# Editing a minibinder against a Leptospira GNAT acetyltransferase

The target is a GNAT family acetyltransferase from Leptospira.

Target sequence: MGPGKKNDLPQGWRIVQPEDLQTLIQMEKTVFGKSSWSNYSIQSHIESHPAWIKEEVGYVFYMDLNDFSELLRIGILPGKRKKGEAKNILHTLCDLFPKVILEVSNSNYSAISLYSKLGFLESGRRKSYYGPGEDAILMEKVR

Starting binder: MSYKEILEELIEIIVELYEEGKEDKVKKAIKKYKKEYGREDFFADLKKELRKFGSSSVEELEKIIDELEQ

Predicted starting complex, target first:
Amino acid sequence: MGPGKKNDLPQGWRIVQPEDLQTLIQMEKTVFGKSSWSNYSIQSHIESHPAWIKEEVGYVFYMDLNDFSELLRIGILPGKRKKGEAKNILHTLCDLFPKVILEVSNSNYSAISLYSKLGFLESGRRKSYYGPGEDAILMEKVR
Amino acid sequence: MSYKEILEELIEIIVELYEEGKEDKVKKAIKKYKKEYGREDFFADLKKELRKFGSSSVEELEKIIDELEQ
Repeated sequence: MGPGKKNDLPQGWRIVQPEDLQTLIQMEKTVFGKSSWSNYSIQSHIESHPAWIKEEVGYVFYMDLNDFSELLRIGILPGKRKKGEAKNILHTLCDLFPKVILEVSNSNYSAISLYSKLGFLESGRRKSYYGPGEDAILMEKVR
Repeated sequence: MSYKEILEELIEIIVELYEEGKEDKVKKAIKKYKKEYGREDFFADLKKELRKFGSSSVEELEKIIDELEQ
């Protein structure tokens, strides 16, 4: 069984529906500000790829690549962070796929710490991918 | 703008141009961005980011990118 199965999701988390688009746009703007995905990119993702939402808490965008998943985006609203929500939903993603990959800036120490605690290991780097001195660290978890 | 954001900007441009039937302008935009912002693995990076984009045009745009790469 692939991603998006709502019976496996932590309490309050559910599969994104088309009517969630405006909520996701606003959450993305709140979480990422100037680094937000465009409205078009969010719409395109939820039309073609799986996504999860917990209202007033957060969301996850990922790709189902059959044999593995790529985590593309995770956002937790301010005031809801450090309460285990990101850990719980990412643990769920990692349980659904034998392999999960992601990319994260080398300067995002809290995200790297979270992924490391979930069992992700560095698998590569892309020098200055996010800007000067801002490498992309490629991480993966194999179950 | 980060390198990743530059690639994402280009992707939105070429998807829009392709859907408008302006394939010559797609090729021109890719060449311009490669010249101005390109680095080692530019075409591979562009294809990787393009595959994450949920447009029906992705497969055809990959073919155009492959054509320009050779």

The structures here are computed rather than measured, so read every effect on binding as a prediction.

## Step 1: S2G, Y3L and K4D

Predicted affinity decreases. In the starting binder, Ser2 rests against target Tyr130, Tyr3 against Tyr129, and Lys4 against both, with a backbone hydrogen bond to Tyr129. The variant cannot be placed reliably, so its contacts are unknown and no single edit can be blamed.

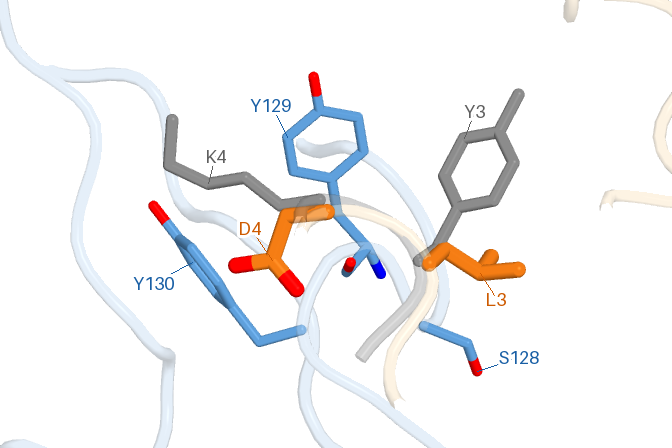
K4D and Y3L laid onto the earlier design's pose near target Ser128, Tyr129 and Tyr130, with old side chains gray, new ones orange and target residues blue. Each close-up shows one of several predicted models, with close polar atoms joined by dashes; the text follows the consensus of the predictions, so the two can differ.

## Step 2: Y3G and D45S

This pair is predicted to be harmful. Glycine removes the binder ring that lies against target Tyr129, and serine removes the helix 3 charge that pairs with target Arg126. Either could matter, but the variant's position is too uncertain to tell.

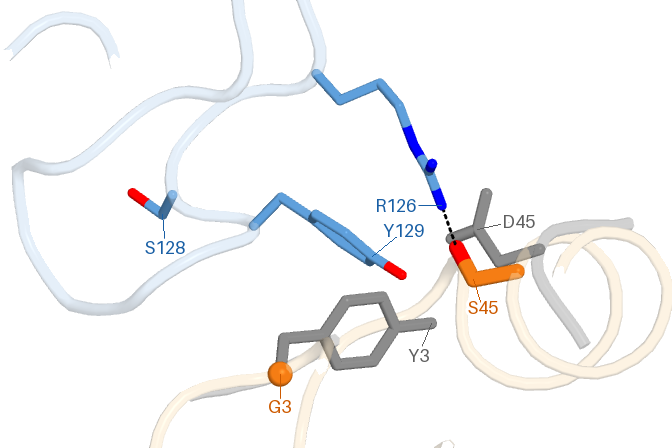
Y3G and D45S with target Arg126, Ser128 and Tyr129.

## Step 3: L7W and K52Q

These edits are predicted to destabilize the complex, and no dependable pose emerges. Binder Lys52 lies across target Met63 and Leu72 and forms salt bridges with Glu70 and Glu103, which neutral glutamine cannot do. Tryptophan may also be too bulky where binder Leu7 meets target Tyr129.

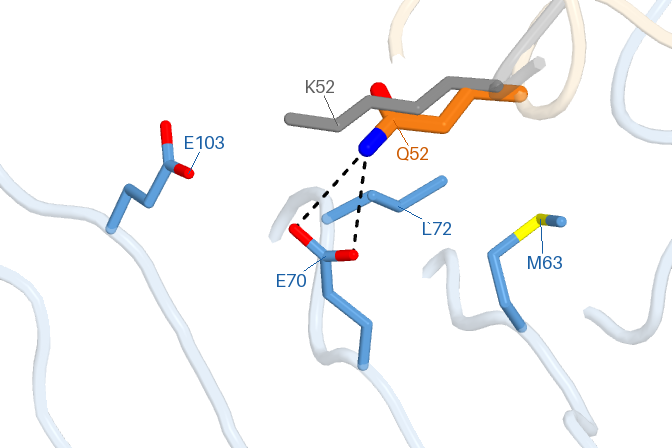
K52Q with target Met63, Glu70, Leu72 and Glu103.

## Step 4: R39Q

Predicted affinity is about unchanged. Arg39, in a binder loop, hydrogen-bonds to the backbone of target Lys127 and Ser128, whereas glutamine bonds to Arg126. One polar attachment seems to stand in for another, and the starting binder remains the best design so far.

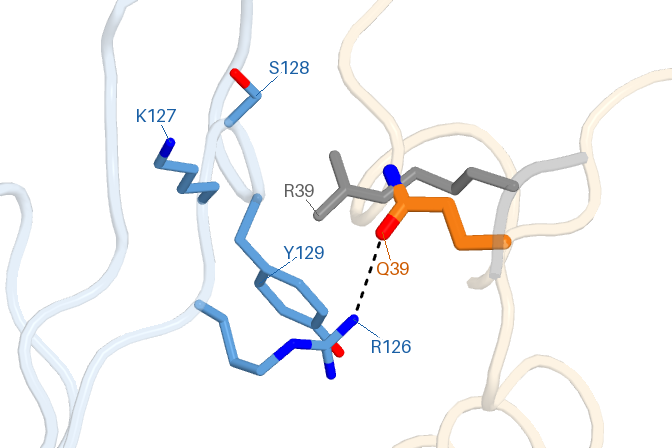
R39Q with target Arg126, Lys127, Ser128 and Tyr129.

## Step 5: F53Y

The edit is predicted to be harmful. Binder Phe53, on helix 3, sits against target Tyr40 and Ser41. Tyrosine adds only a hydroxyl, yet the model no longer settles on a placement. The site may lack room or a partner for that polar group.

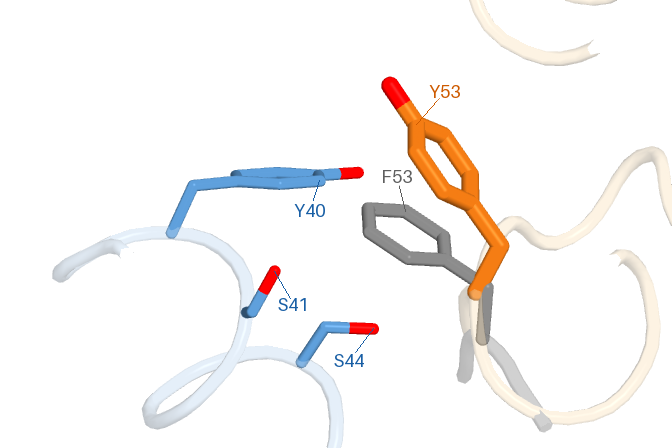
F53Y with target Tyr40, Ser41 and Ser44.

## Step 6: E16K

Predicted affinity increases, and E16K is carried forward. Glu16, on binder helix 1, has no lasting contact with the target, but lysine reaches target Tyr40. Its long hydrocarbon stem and positive tip both suit an aromatic neighbor, which may explain the gain.

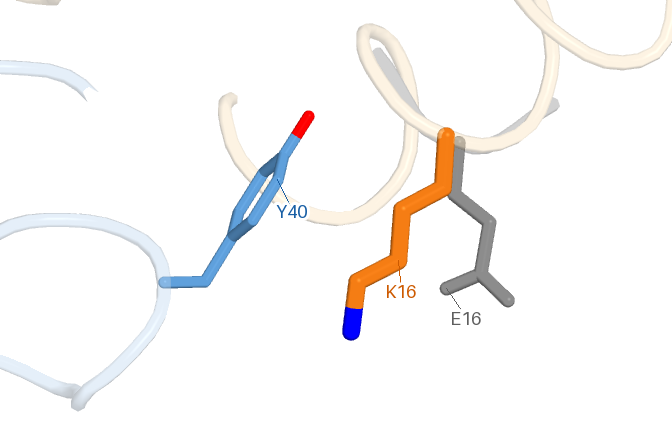
E16K with target Tyr40.

## Step 7: S2Y and F53G

Together these are predicted to destabilize the complex severely. In the best design so far, Phe53 covers target Tyr40, Ser41 and Ser44, and glycine strips away that side chain. Tyrosine might also crowd the spot where binder Ser2 meets target Tyr130. Without a credible pose, both explanations remain inferences.

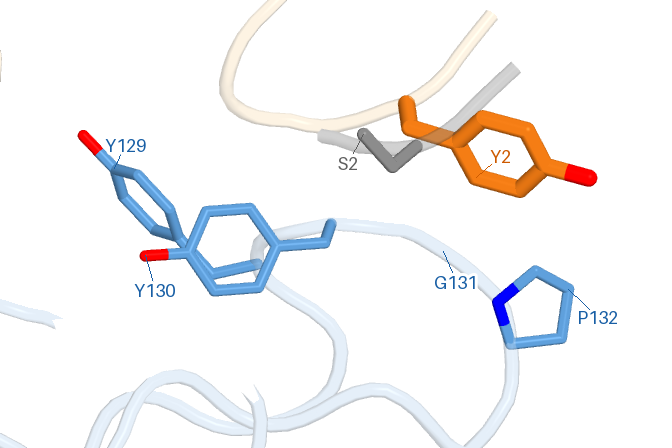
S2Y with target Tyr129, Tyr130, Gly131 and Pro132.

## Step 8: R39Q and K48R

The pair is predicted to be helpful, and both edits are kept. Binder Lys48 has a salt bridge with target Glu103, while arginine instead lies against target Arg126. Binder Gln39 only grazes target Lys127 and Ser128, giving up Arg39's hydrogen bond to the Lys127 backbone, and binder Asp45 loses its bridge to Arg126.

Arginines can stack their flat ends despite their like charges, which may offset these losses. The neutral result for R39Q in step 4 points toward K48R, although that edit is not tested alone.

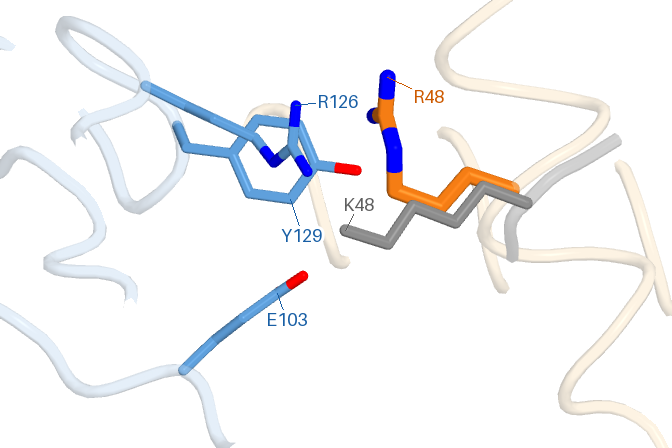
K48R with target Glu103, Arg126 and Tyr129.

## Step 9: Y3R, R48F and G54Y

Predicted affinity decreases sharply, with no trustworthy pose. The binder gives up Tyr3's ring at target Tyr129 and the Arg48 side chain lying against target Arg126. It also gains a large ring at Gly54, a loop position that just brushes target Ser44, Ser48 and His49. The effects cannot be separated.

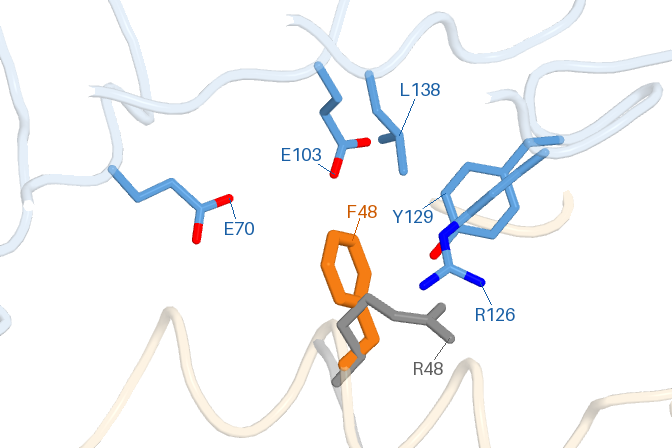
R48F with target Glu70, Glu103, Arg126, Tyr129 and Leu138.

## Step 10: K4R

This single edit is predicted to be very harmful. Binder Lys4 fits against target Tyr129 and Tyr130 while bonding to the Tyr129 backbone. Arginine keeps the charge, so positive charge alone is not enough here. Its broader end may fit poorly, but the variant's placement is too doubtful to check.

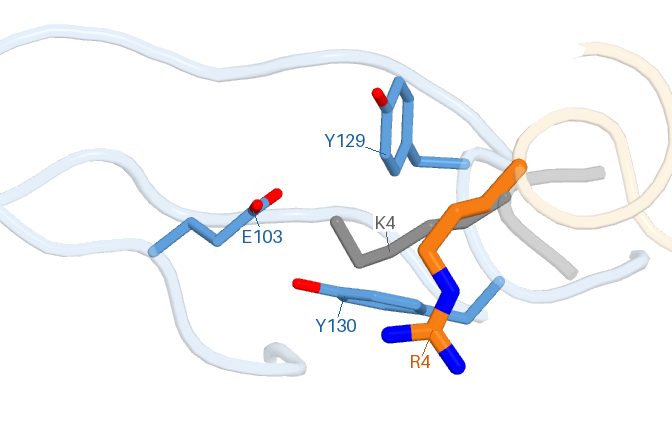
K4R with target Glu103, Tyr129 and Tyr130.

## Step 11: K52R and S55G

These edits are predicted to stabilize the complex greatly, and both join the best design so far. Binder Arg52 keeps lysine's packing against target Met63 and Leu72 and its salt bridges with Glu70 and Glu103. It adds a backbone hydrogen bond to His49, though it also comes near the positive Arg126.

Binder Ser55 only skims target Ser48, but Gly55 bonds to it through its backbone. The backbones of binder Arg51 and Phe53 gain bonds to target His49 and Ser44, respectively. Glycine's flexibility may let the end of helix 3 settle closer, though the credit belongs to the pair.

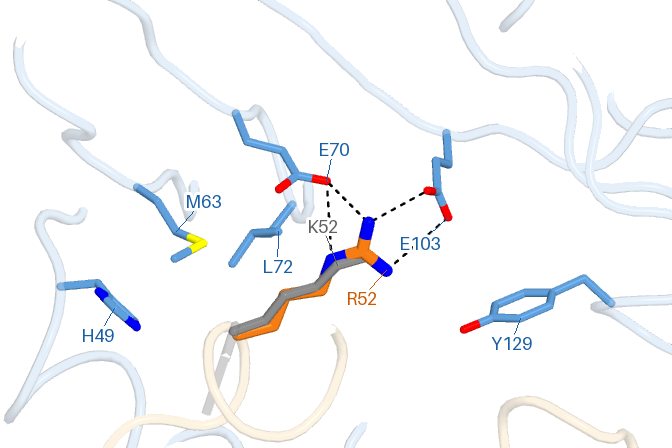
K52R with target His49, Met63, Glu70, Leu72, Glu103 and Tyr129.

## Step 12: Y3I

Predicted affinity decreases. Like the binder's tyrosine, isoleucine leans on target Tyr129, and it even adds a backbone hydrogen bond there. The contacts do not explain the loss, though a flat ring may simply match Tyr129 better than a branched side chain does.

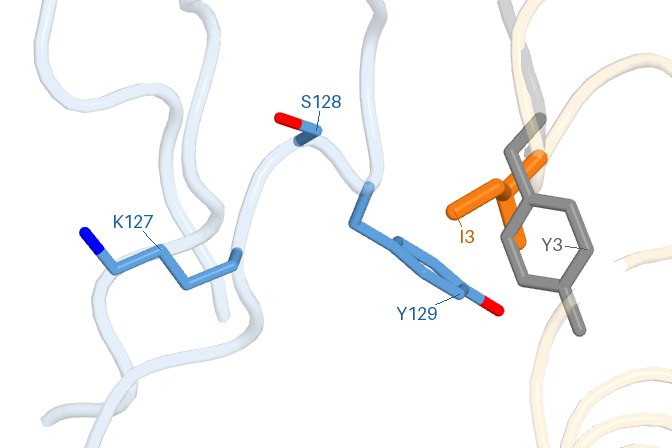
Y3I with target Lys127, Ser128 and Tyr129.

## Step 13: K4E and L7Y

The combination is predicted to be strongly harmful. Binder Glu4 retains lysine's contacts with target Tyr129 and Tyr130, and binder Tyr7 meets Tyr129 as leucine does. The binder even gains links from Tyr3 to target Tyr129, Glu8 to Ser41, and Asp45 to Arg126.

None of this accounts for the drop. Reversing the charge at position 4 or adding bulk at position 7 may carry a cost that the contacts hide.

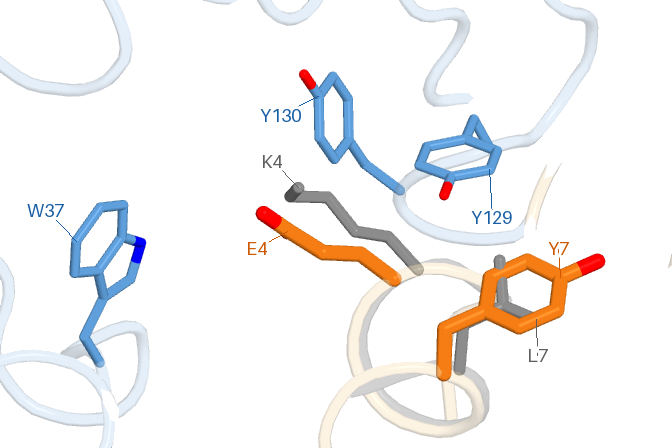
K4E and L7Y with target Trp37, Tyr129 and Tyr130.

## Step 14: E8M, I11V and K28E

Predicted affinity increases, and all three edits are carried forward. Binder Glu8 has no persistent target contact, whereas methionine settles against target Trp37. A flexible, nonpolar side chain suits that broad ring, making E8M the likeliest contributor. Binder positions 11 and 28 make no regular target contact before or after, but could act indirectly.

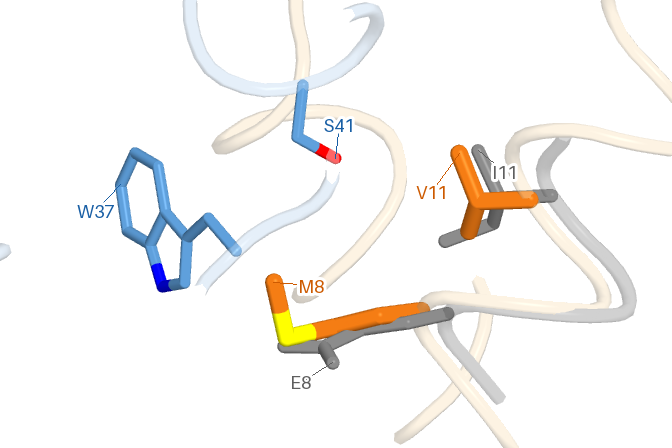
E8M and I11V with target Trp37 and Ser41.

## Step 15: K4V and R52V

A large decrease in affinity is predicted. Binder Val4 keeps the contacts with target Tyr129 and Tyr130. Binder Val52 touches target Trp37, Met63 and Leu72, but lacks arginine's salt bridges with Glu70 and Glu103 and its backbone bond to His49.

Binder Leu7 and Asp45 also come away from Tyr129. New links from binder Gln39 and Asp45 to target Arg126, and from Arg48 to Glu70, apparently do not compensate. Losing the charge at position 52 is a plausible cause, though K4V may contribute.

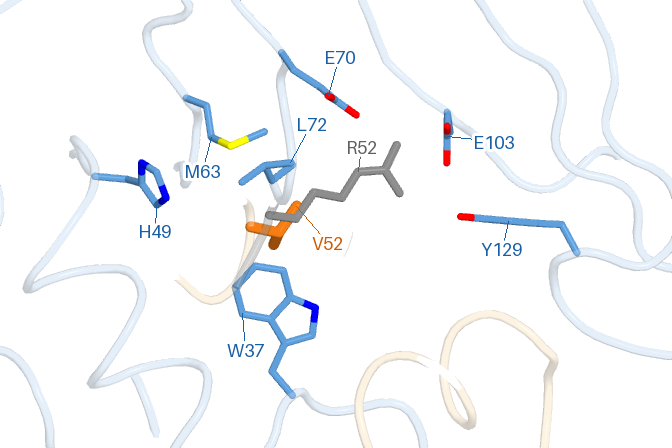
R52V with target Trp37, His49, Met63, Glu70, Leu72, Glu103 and Tyr129.

## Step 16: R48E, E49A and R52I

This set is predicted to destabilize the complex substantially. Binder Ile52 preserves the contacts with target His49, Met63 and Leu72 but cannot form salt bridges. Glu48 trades arginine's packing against target Arg126 for a negative charge near Glu70 and Glu103. Ala49 relieves a like-charge pairing with Glu103 but loses the hydrogen bond to Tyr129.

Binder Lys4 gains a bridge to Glu103 and loses its Tyr129 backbone bond, while Tyr3 gains such a bond and Asp45 pairs with Arg126. Binder Leu7 leaves Tyr129, and Glu12 loses its bond to target Ser41. The charge mismatch at the acidic patch may be driving this rearrangement.

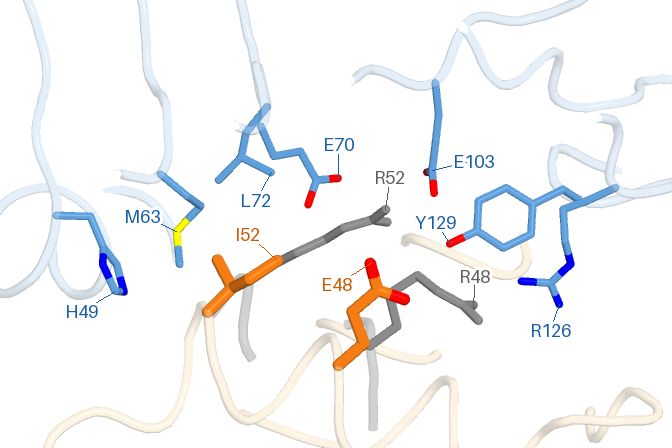
R52I and R48E with target His49, Met63, Glu70, Leu72, Glu103, Arg126 and Tyr129.

## The final design

The best design overall comes from step 14 and carries E8M, I11V, E16K, K28E, R39Q, K48R, K52R and S55G. Its predicted affinity is far higher than the starting binder's, and its interface is modeled with confidence.

Final sequence: MSYKEILMELVEIIVKLYEEGKEDKVKEAIKKYKKEYGQEDFFADLKRELRRFGGSSVEELEKIIDELEQ

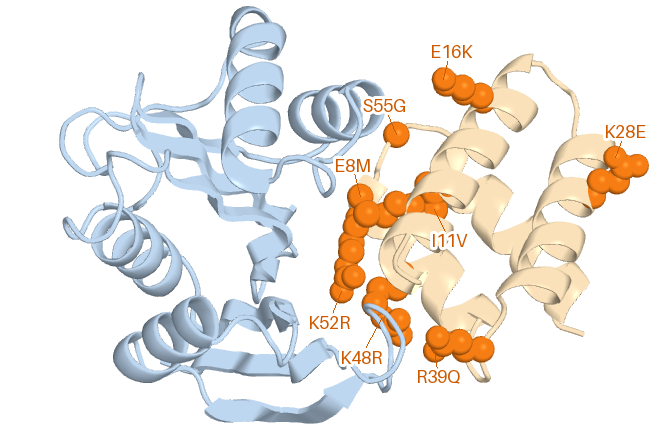
The whole final complex, with the target pale blue, the binder pale orange and side chains that differ from the start as orange spheres.

## What this target wants from a binder

At the target's Tyr129 and Tyr130 loop, the predictions favor keeping binder Ser2, Tyr3, Lys4 and Leu7, with Glu49 hydrogen-bonding to Tyr129. The evidence is clearest for Tyr3 and Lys4, where isoleucine and arginine, respectively, each lower predicted affinity on their own.

Farther along helix 1, they favor long side chains against the target's exposed rings: Met8 at Trp37 and Lys16 at Tyr40. Binder Glu12 supplies hydrogen bonds to target Ser38 and Ser41.

On helix 3, position 52 appears to need a long, positive side chain that crosses target Met63 and Leu72 and pairs with Glu70 and Glu103. The best models have arginine there and at position 48, along with Phe53 against target Tyr40. They also have Gly55, with nearby binder backbone bonding to target Ser44, Ser48 and His49.

The predictions argue against replacing Phe53, even with tyrosine. Neutral residues at position 52, acidic ones at 4 or 48, and aromatic ones at 7 also accompany lower predicted affinity, though always alongside other edits. Avoid judging an edit by added contacts alone: the salt bridge from binder Asp45 to target Arg126 returns in several variants predicted to bind much more weakly.